Substitutions in a minibinder directed at a clostridial pyridoxal kinase

Target, pyridoxal kinase from Clostridia: MKRMLLIHDLCSVGKAAMMNMIPVLSVMGIEVCPLPTMLLSTHTGGFGKPEILPVPGNYLKESLRHFQRENITFDCVFVGYLGNVPMVETVLELLKTGPAPFVICDPIMGDHGKYYSNFDDSYREALCALLGEADLLLPNLTEAALLSGVPYEEGMTGEGLHAIVSRLCEMGMKKGIITGTNVGEHRIGMAIVEGGFVEQYTETEVLYQSHGTGDLFDAVLAGAILKGATLKEAAFQAHNFVAACLQEKAGQAGNERDGLPFEQLLGKLV

Starting binder, 76 residues: GKVDKKEIEEAIRLLKKAVKESAKNLGDDLNTLHYGQAKHFIKRFEKALKEGDEEELKEALKYGQLLIESHERSLQ

Folding the sequences together gives this model.
């Protein structure tokens, strides 16, 4: 059984981050070992202002030292939401000790061409140092543009996408999946990057919005890779699962803030 | 192992062909993506050959062939 160290935030309500990833990965046969960066009462989309408790970086460092003393090893480290520059620096130090042979990083910092309200250029600069430590980077288009320094344009493809990928590879990106590329009428795209080669895919978009799509995509993707899927196979499995969850949600009376009904669909991952 | 020079030369030839074919319509987003990548891989091969970097030549050949195949599919 593959073992993952999951570095991410933990939301009590709203089905985001760890609360989406742990059950998905577990059903896929992955042992998930959570190492939270931050505790939140809810996610930030639709519940007002959450109560937030940042986890001290020393807890993460001391936890890793404990694992090393007890000869606990991991097949993968997944890095999601870090929240502040000191935590990015802590995780960078942690990754440099070589805790696993495979590192996946979702460089969460923005969407729709903008930073999330709590982030700025100093956070972006800190995240840039993680590019060389990740074997697989999972940015959305906004995050890819921000990390690369190439100006953002909605649904970028062609020359702009090539410029983003070229720059990220120069900065140390090995493999990547950039979501939100080549967006058009009822279409949503992703660019899969491996060894400097970029292939872009588009699928029919499910026209429904919900929180937690990125976390579910990440979980299915990472689980599929750890089970031996190619990057392309894993990306499509992740996309298809999220699309199924969005379709199920769209058929229900419910609030976007409540997240996706992935629990009813977990059987599709067995 | 040493990469076959004939394979490298053929890959460079096909990439140069992809540059010319893509350049016929740089208003098309797929063509501009292939144009940029093909030019990049040509430079990548040239650098690796100059430096004698056999591992880089192997990587460039592997992924350059995927680009060549992707471009050829787009012409159909």
């Amino acid at each position: 059984m593959k073992r993952m160290l999951l570095i991410h935030d933990l939301c009590s309500v709203g089905k985001a981050a760890m609360m989406n990833m742990i059950p998905v990965l577990s059903v896929m046969g992955i042992e998930v070992c959570p190492l939270p960066t931050m505790l939140l009462s809810t996610h930030t989309g639709g519940f007002g202002k959450p109560e937030i408790l940042p986890v001290p970086g020393n807890y993460l460092k001391e936890s890793l030292r404990h694992f090393q003393r007890e000869n606990i090893t991991f097949d993968c480290v997944f890095v999601g939401y870090l929240g502040n520059v000191p935590m990015v620096e802590t995780v960078l130090e942690l990754l440099k000790t070589g805790p696993a042979p495979f590192v996946i990083c979702d460089p969460i910092m923005g969407d729709h061409g903008k930073y999330y309200s709590n982030f700025d250029d100093s956070y972006r600069e800190a995240l840039c140092a993680l590019l060389g430590e990740a074997d697989l980077l999972l940015p959305n288009l906004t995050e890819a543009a921000l990390l690369s320094g190439v100006p953002y344009e909605e649904g970028m493809t062609g020359e702009g996408l090539h410029a983003i990928v070229s720059r990220l590879c120069e900065m140390g990106m090995k493999k990547g999946i950039i979501t939100g590329t080549n967006v058009g009428e009822h279409r949503i795209g992703m660019a899969i990057v491996e060894g400097g080669f970029v292939e872009q895919y588009t699928e029919t978009e499910v026209l429904y919005q919900s929180h937690g799509t990125g976390d579910l995509f990440d979980a299915v993707l990472a689980g599929a890779i750890l089970k031996g899927a190619t990057l392309k196979e894993a990306a499509f499995q992740a996309h298809n699962f999220v699309a199924a969850c969005l379709q199920e949600k769209a058929g229900q009376a419910g609030n976007e803030r409540d997240g996706l009904p992935f629990e009813q669909l977990l059987g599709k991952l067995v | 192992g040493k990469v076959d020079k004939k394979e490298i030369e053929e890959a460079i030839r096909l990439l140069k062909k992809a540059v010319k074919e893509s350049a016929k319509n740089l208003g098309d987003d797929l063509n501009t993506l292939h144009y940029g990548q093909a030019k990049h891989f040509i430079k990548r091969f040239e650098k690796a050959l100059k430096e004698g970097d056999e591992e880089e030549l192997k990587e460039a050949l592997k992924y350059g062939q995927l680009l060549i195949e992707s471009h050829e599919r787009s012409l159909q």

The site on the target comprised a helical stretch (G158, E159, L161, H162), strand residues (V183, E194, F197 to Q200) and adjoining loops (M156, T157, G195, G196). The binder faced it with its second and third helices. Every structure and every effect on binding described here was predicted by computation, not measured. Each variant was made from the working design, the best one up to that point, and compared with it.

1. The first substitution, S70R, replaced a serine in the binder's third helix that lay against target F197 and hydrogen-bonded to E199. The variant underperformed in silico. It could not be placed reliably on the target, so its contacts were unknown. Arginine might seem a natural partner for glutamate, but a long side chain may have fitted poorly where serine already reached E199.

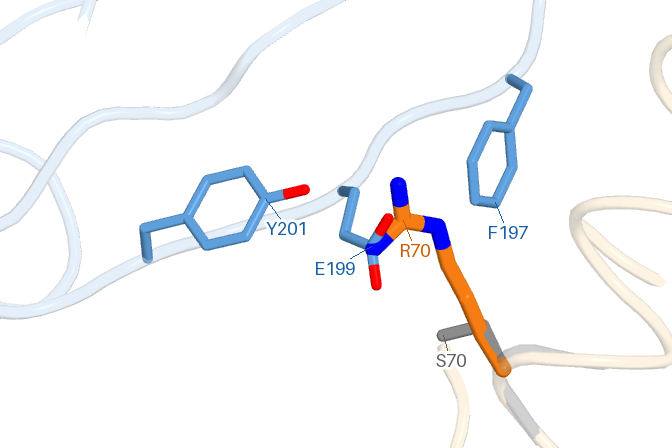
S70R overlaid on the working design's pose near F197, E199 and Y201, with the old side chain gray, the new one orange and target residues blue. Only one of the repeated predictions is pictured each time, with dashes for its possible hydrogen bonds; a bond that most other predictions lack is treated as absent in the text.

2. Y63S exchanged a third-helix tyrosine that hydrogen-bonded to target E194 and rested on E194, G195 and F197. This was expected to hurt binding badly, and no dependable pose emerged. Serine retains a hydroxyl, but presumably lacked both the reach to deliver it to E194 and the ring to cover the neighboring surface.

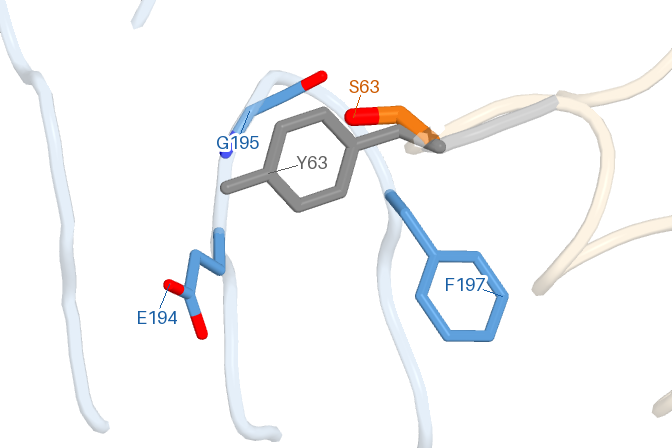
Y63S superimposed on the working design's pose, with target E194, G195 and F197.

3. Q37Y+F41A+L67P altered both helices. Binder Q37 had touched target V198 and hydrogen-bonded to its backbone, F41 had covered G196 and F197, and L67 had met F197. In silico the variant underperformed by a wide margin, with its position on the target left uncertain. Losing an aromatic ring and putting proline into a helix were both plausible causes, but their effects could not be separated from that of Q37Y.

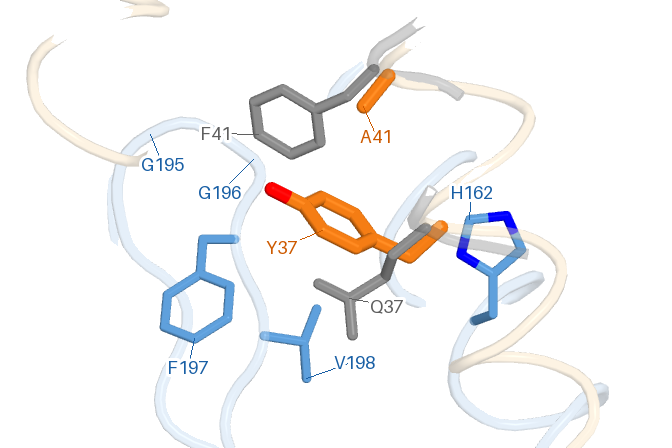
Q37Y and F41A laid onto the working design's pose, beside target H162 and G195 to V198.

4. In D29R+Q37K+Y63S, the binder's second-helix aspartate next to target T157 was replaced, along with the glutamine bonded to V198 and the tyrosine bonded to E194. A large loss of binding was predicted, and there was no trustworthy pose to inspect. Since Y63S alone had been very damaging, the result said little about the two new positive charges, except that they did not rescue it.

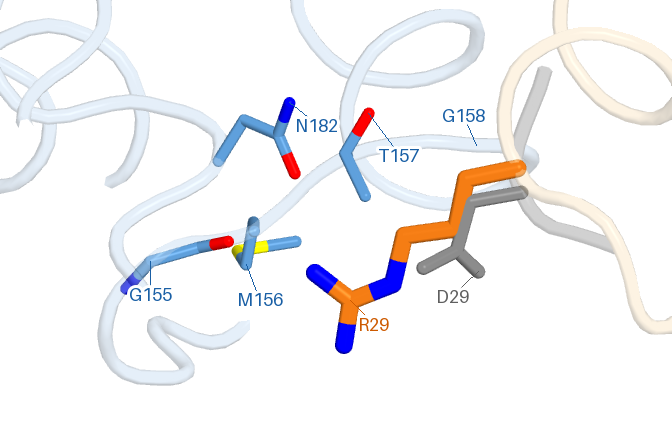
D29R overlaid on the working design's pose, near target G155 to G158 and N182.

5. F41Q put a polar amide in place of the binder ring that lay over target G196 and F197. The substitution was expected to hurt severely. The model settled on no clear binding arrangement. Because this was the only change, it suggested that position 41 needed a large nonpolar side chain, whether to cover F197 or to support the binder's own helices.

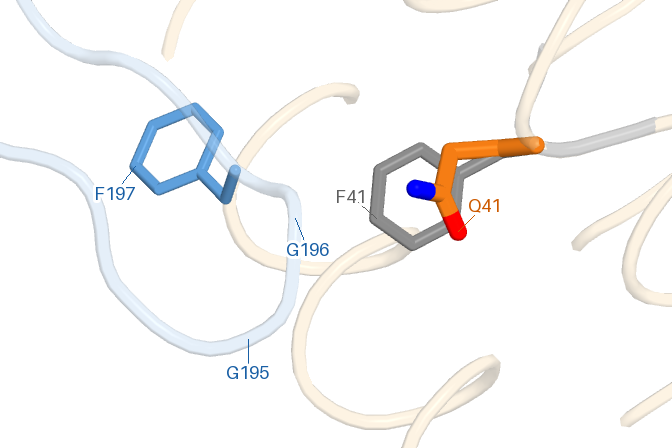
F41Q superimposed on the working design's pose, with target G195, G196 and F197.

6. G36Y added a side chain in the second helix, where glycine had offered only a backbone hydrogen bond to target H162. The variant greatly outperformed the starting binder in silico and became the working design. The tyrosine lay against E159 and H162 and hydrogen-bonded to E159. Binder H40 also came to touch H162, while T32 lost its bond to the E159 backbone. The ring probably filled vacant space along the target helix while presenting its hydroxyl to a suitable partner, and replacing glycine may also have steadied the binder helix.

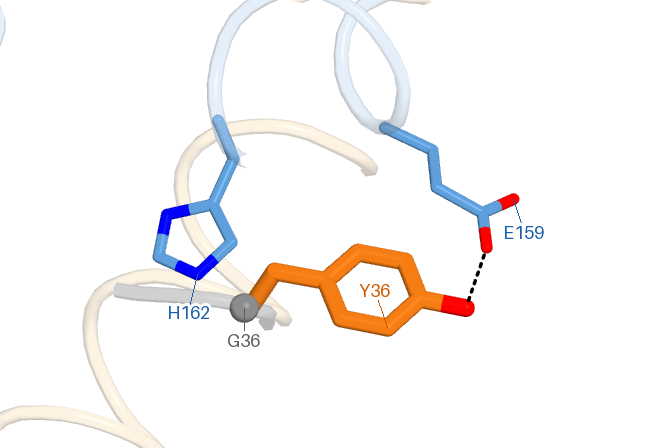
G36Y with target residues E159 and H162.

7. T32I+L66E+L67V changed the binder threonine that touched target G158 and E159 and the two leucines that met F197. Together these were expected to hurt considerably, and the complex could not be modelled with confidence. An acid near the phenyl ring and the target's E199 may have been unfavorable, as may the loss of the hydroxyl at position 32, but neither was tested alone.

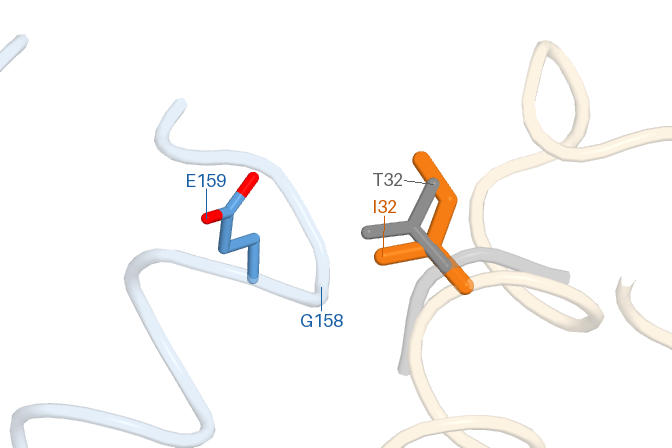
T32I beside target G158 and E159.

8. T32D+L66I+L67M revisited the same binder positions, with their contacts to target G158, E159 and F197. This combination underperformed the working design in silico. D32 touched G158 but no longer E159, while I66 and M67 both stayed on F197. Binder Q37 gained contact with that ring and S70 lost it. Repulsion between D32 and E159 was one possible explanation, although the altered packing around F197 could also have contributed.

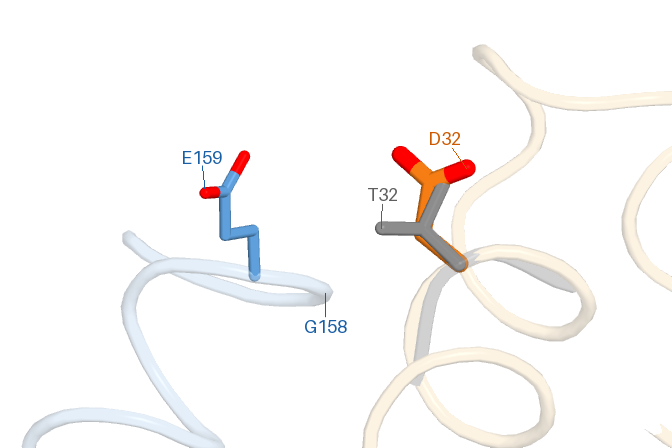
T32D shown with G158 and E159 of the target.

9. Y36H+Q37T+L66W replaced the binder tyrosine on target E159 and H162, the glutamine bonded to the V198 backbone, and a leucine on F197. The predicted outcome was much poorer binding, without a credible pose. The shorter side chains at 36 and 37 may have fallen short of their partners, or tryptophan may have crowded F197.

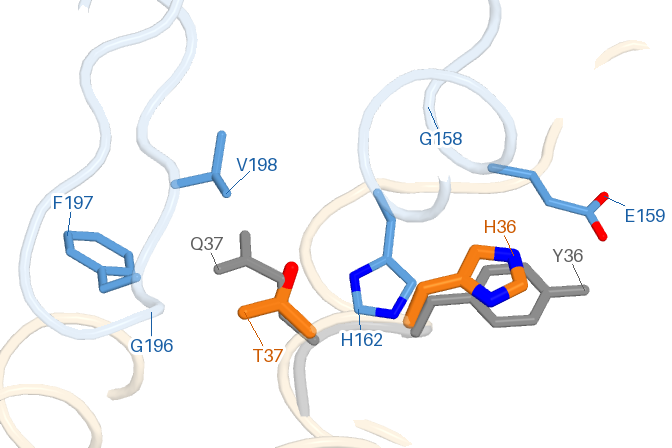
Y36H and Q37T laid onto the working design's pose, with target G158, E159, H162 and G196 to V198.

10. D29F replaced an aspartate that, in the working design, touched target T157 and hydrogen-bonded to the G158 backbone. It was expected to help, and was carried forward alongside G36Y. Phenylalanine gave up the hydrogen bond but spread across M156, T157, G158, L161, V183 and Q200. Burying this partly hydrophobic patch, most of which the aspartate had not reached, apparently outweighed the lost bond.

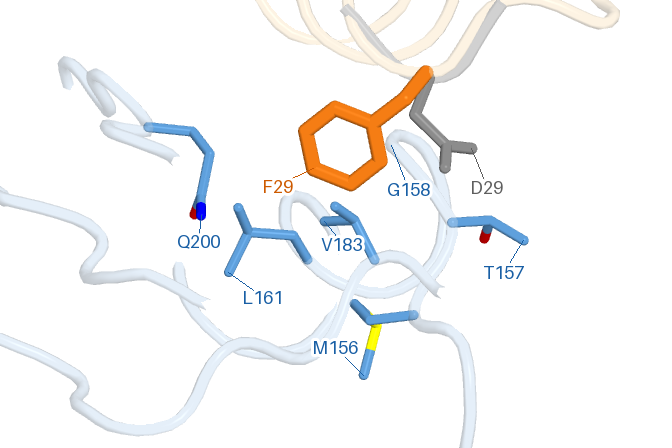
D29F among target M156, T157, G158, L161, V183 and Q200.

11. T32S+L66K+L67F again changed the binder threonine against target G158 and E159 and the leucine pair against F197. The variant outperformed the working design in silico, and all three substitutions were retained. S32 hydrogen-bonded to the backbone of G158 and E159, and K66 and F67 both lay on F197. Elsewhere, binder L33 reached V198 and Q37 gained hydrogen bonds to H162 and the G196 backbone, while F41 lost contact with G196. A small hydroxyl may have suited the exposed backbone at the start of the target helix, and lysine's aliphatic stem and the new ring may have suited F197. The gain could be credited only to the combination.

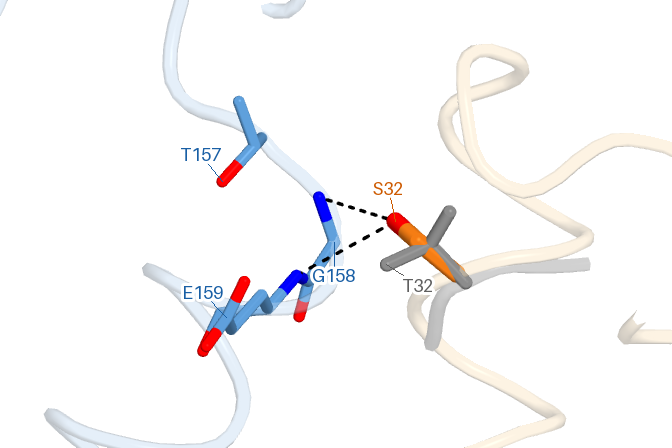
T32S next to target T157, G158 and E159.

12. Y63P placed proline in the third helix, in place of the tyrosine that bonded to target E194 and also covered G195 and F197. It underperformed heavily in silico. Proline touched only G195. Farther away, binder S32 lost its packing on G158 and its bond to E159, and Q37 lost its bond to H162. As with serine at this position, the missing ring and reach were the likely cause, perhaps compounded here by distortion of the helix.

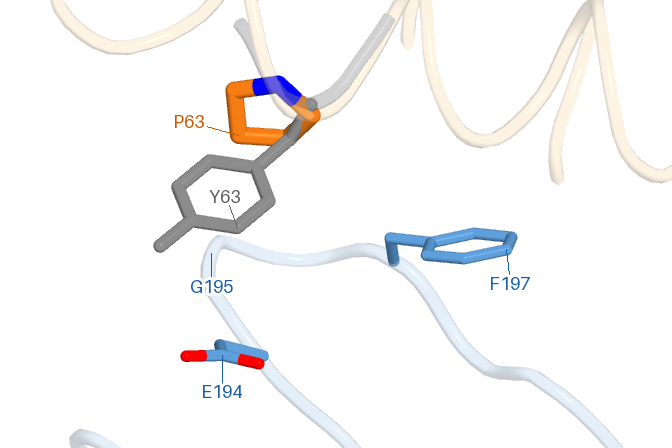
Y63P with target E194, G195 and F197.

13. F29E+F67A+S70K removed the binder rings on the target's M156 and V183 patch and on F197, as well as the serine that touched F197 and bonded to E199. The set was expected to hurt binding substantially. E29 reached only T157, A67 still touched F197, and K70 left F197 but formed a salt bridge with E199. Binder F41 regained G196, whereas L33 lost contact with L161 and Q37 lost its bonds to H162 and G196. The new salt bridge evidently did not compensate, probably because so much nonpolar surface had gone, though the blame could not be apportioned.

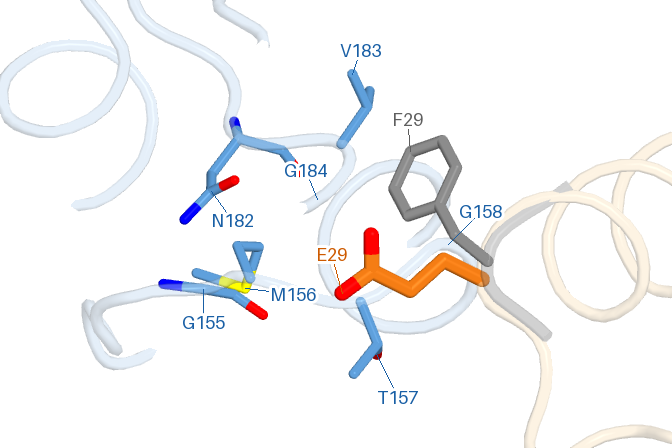
F29E near target G155 to G158 and N182 to G184.

14. Y36N shortened the binder side chain that lay on target E159 and H162 and hydrogen-bonded to E159. In silico, the variant underperformed sharply. Asparagine still touched both residues but made no hydrogen bond. Binder Q37 lost its bonds to H162 and G196 and its contact with F197, while F41 regained G196. Together with the glycine and histidine results, this suggested that position 36 benefited from the full length and hydroxyl of tyrosine.

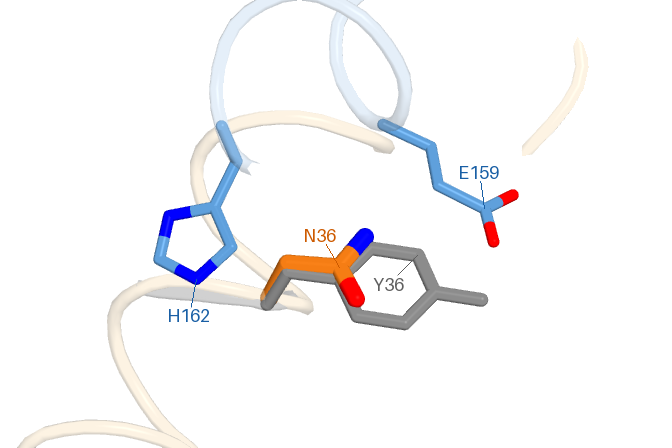
Y36N against target E159 and H162.

The best design overall was variant 11, which carried D29F+T32S+G36Y+L66K+L67F. It far outperformed the starting binder in silico, and its interface was predicted with confidence.

Final binder: GKVDKKEIEEAIRLLKKAVKESAKNLGDFLNSLHYYQAKHFIKRFEKALKEGDEEELKEALKYGQKFIESHERSLQ

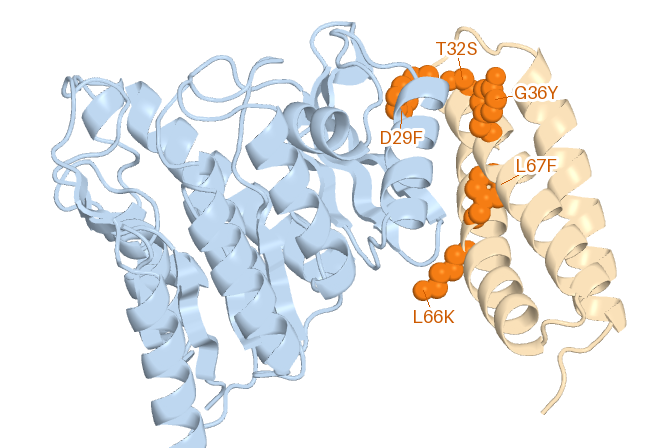
The final complex, with the target pale blue, the binder pale orange and side chains that differ from the start shown as orange spheres.

Against this target, the predictions favored aromatic side chains on three neighboring surfaces. Binder F29 covered the patch around target M156 and V183, Y36 lay along E159 and H162, and F41 and Y63 met F197, with Y63 also bonding to E194. Single substitutions supported each of these positions. A small hydroxyl at 32, lysine at 66 and phenylalanine at 67 were favored as a group, and serine was preferred to arginine at 70.

Around these, the modelled interface used Q37 to bond to target H162 and the strand-edge backbone, R44 to bond to G195 and R73 to pair with E199, while L33 and H40 packed against H162. None of these was substituted alone. The predictions argued against smaller or ringless side chains at 36, 41 and 63 and against long positive side chains at 70. Less directly, they also argued against charge at 29 and proline in the third helix.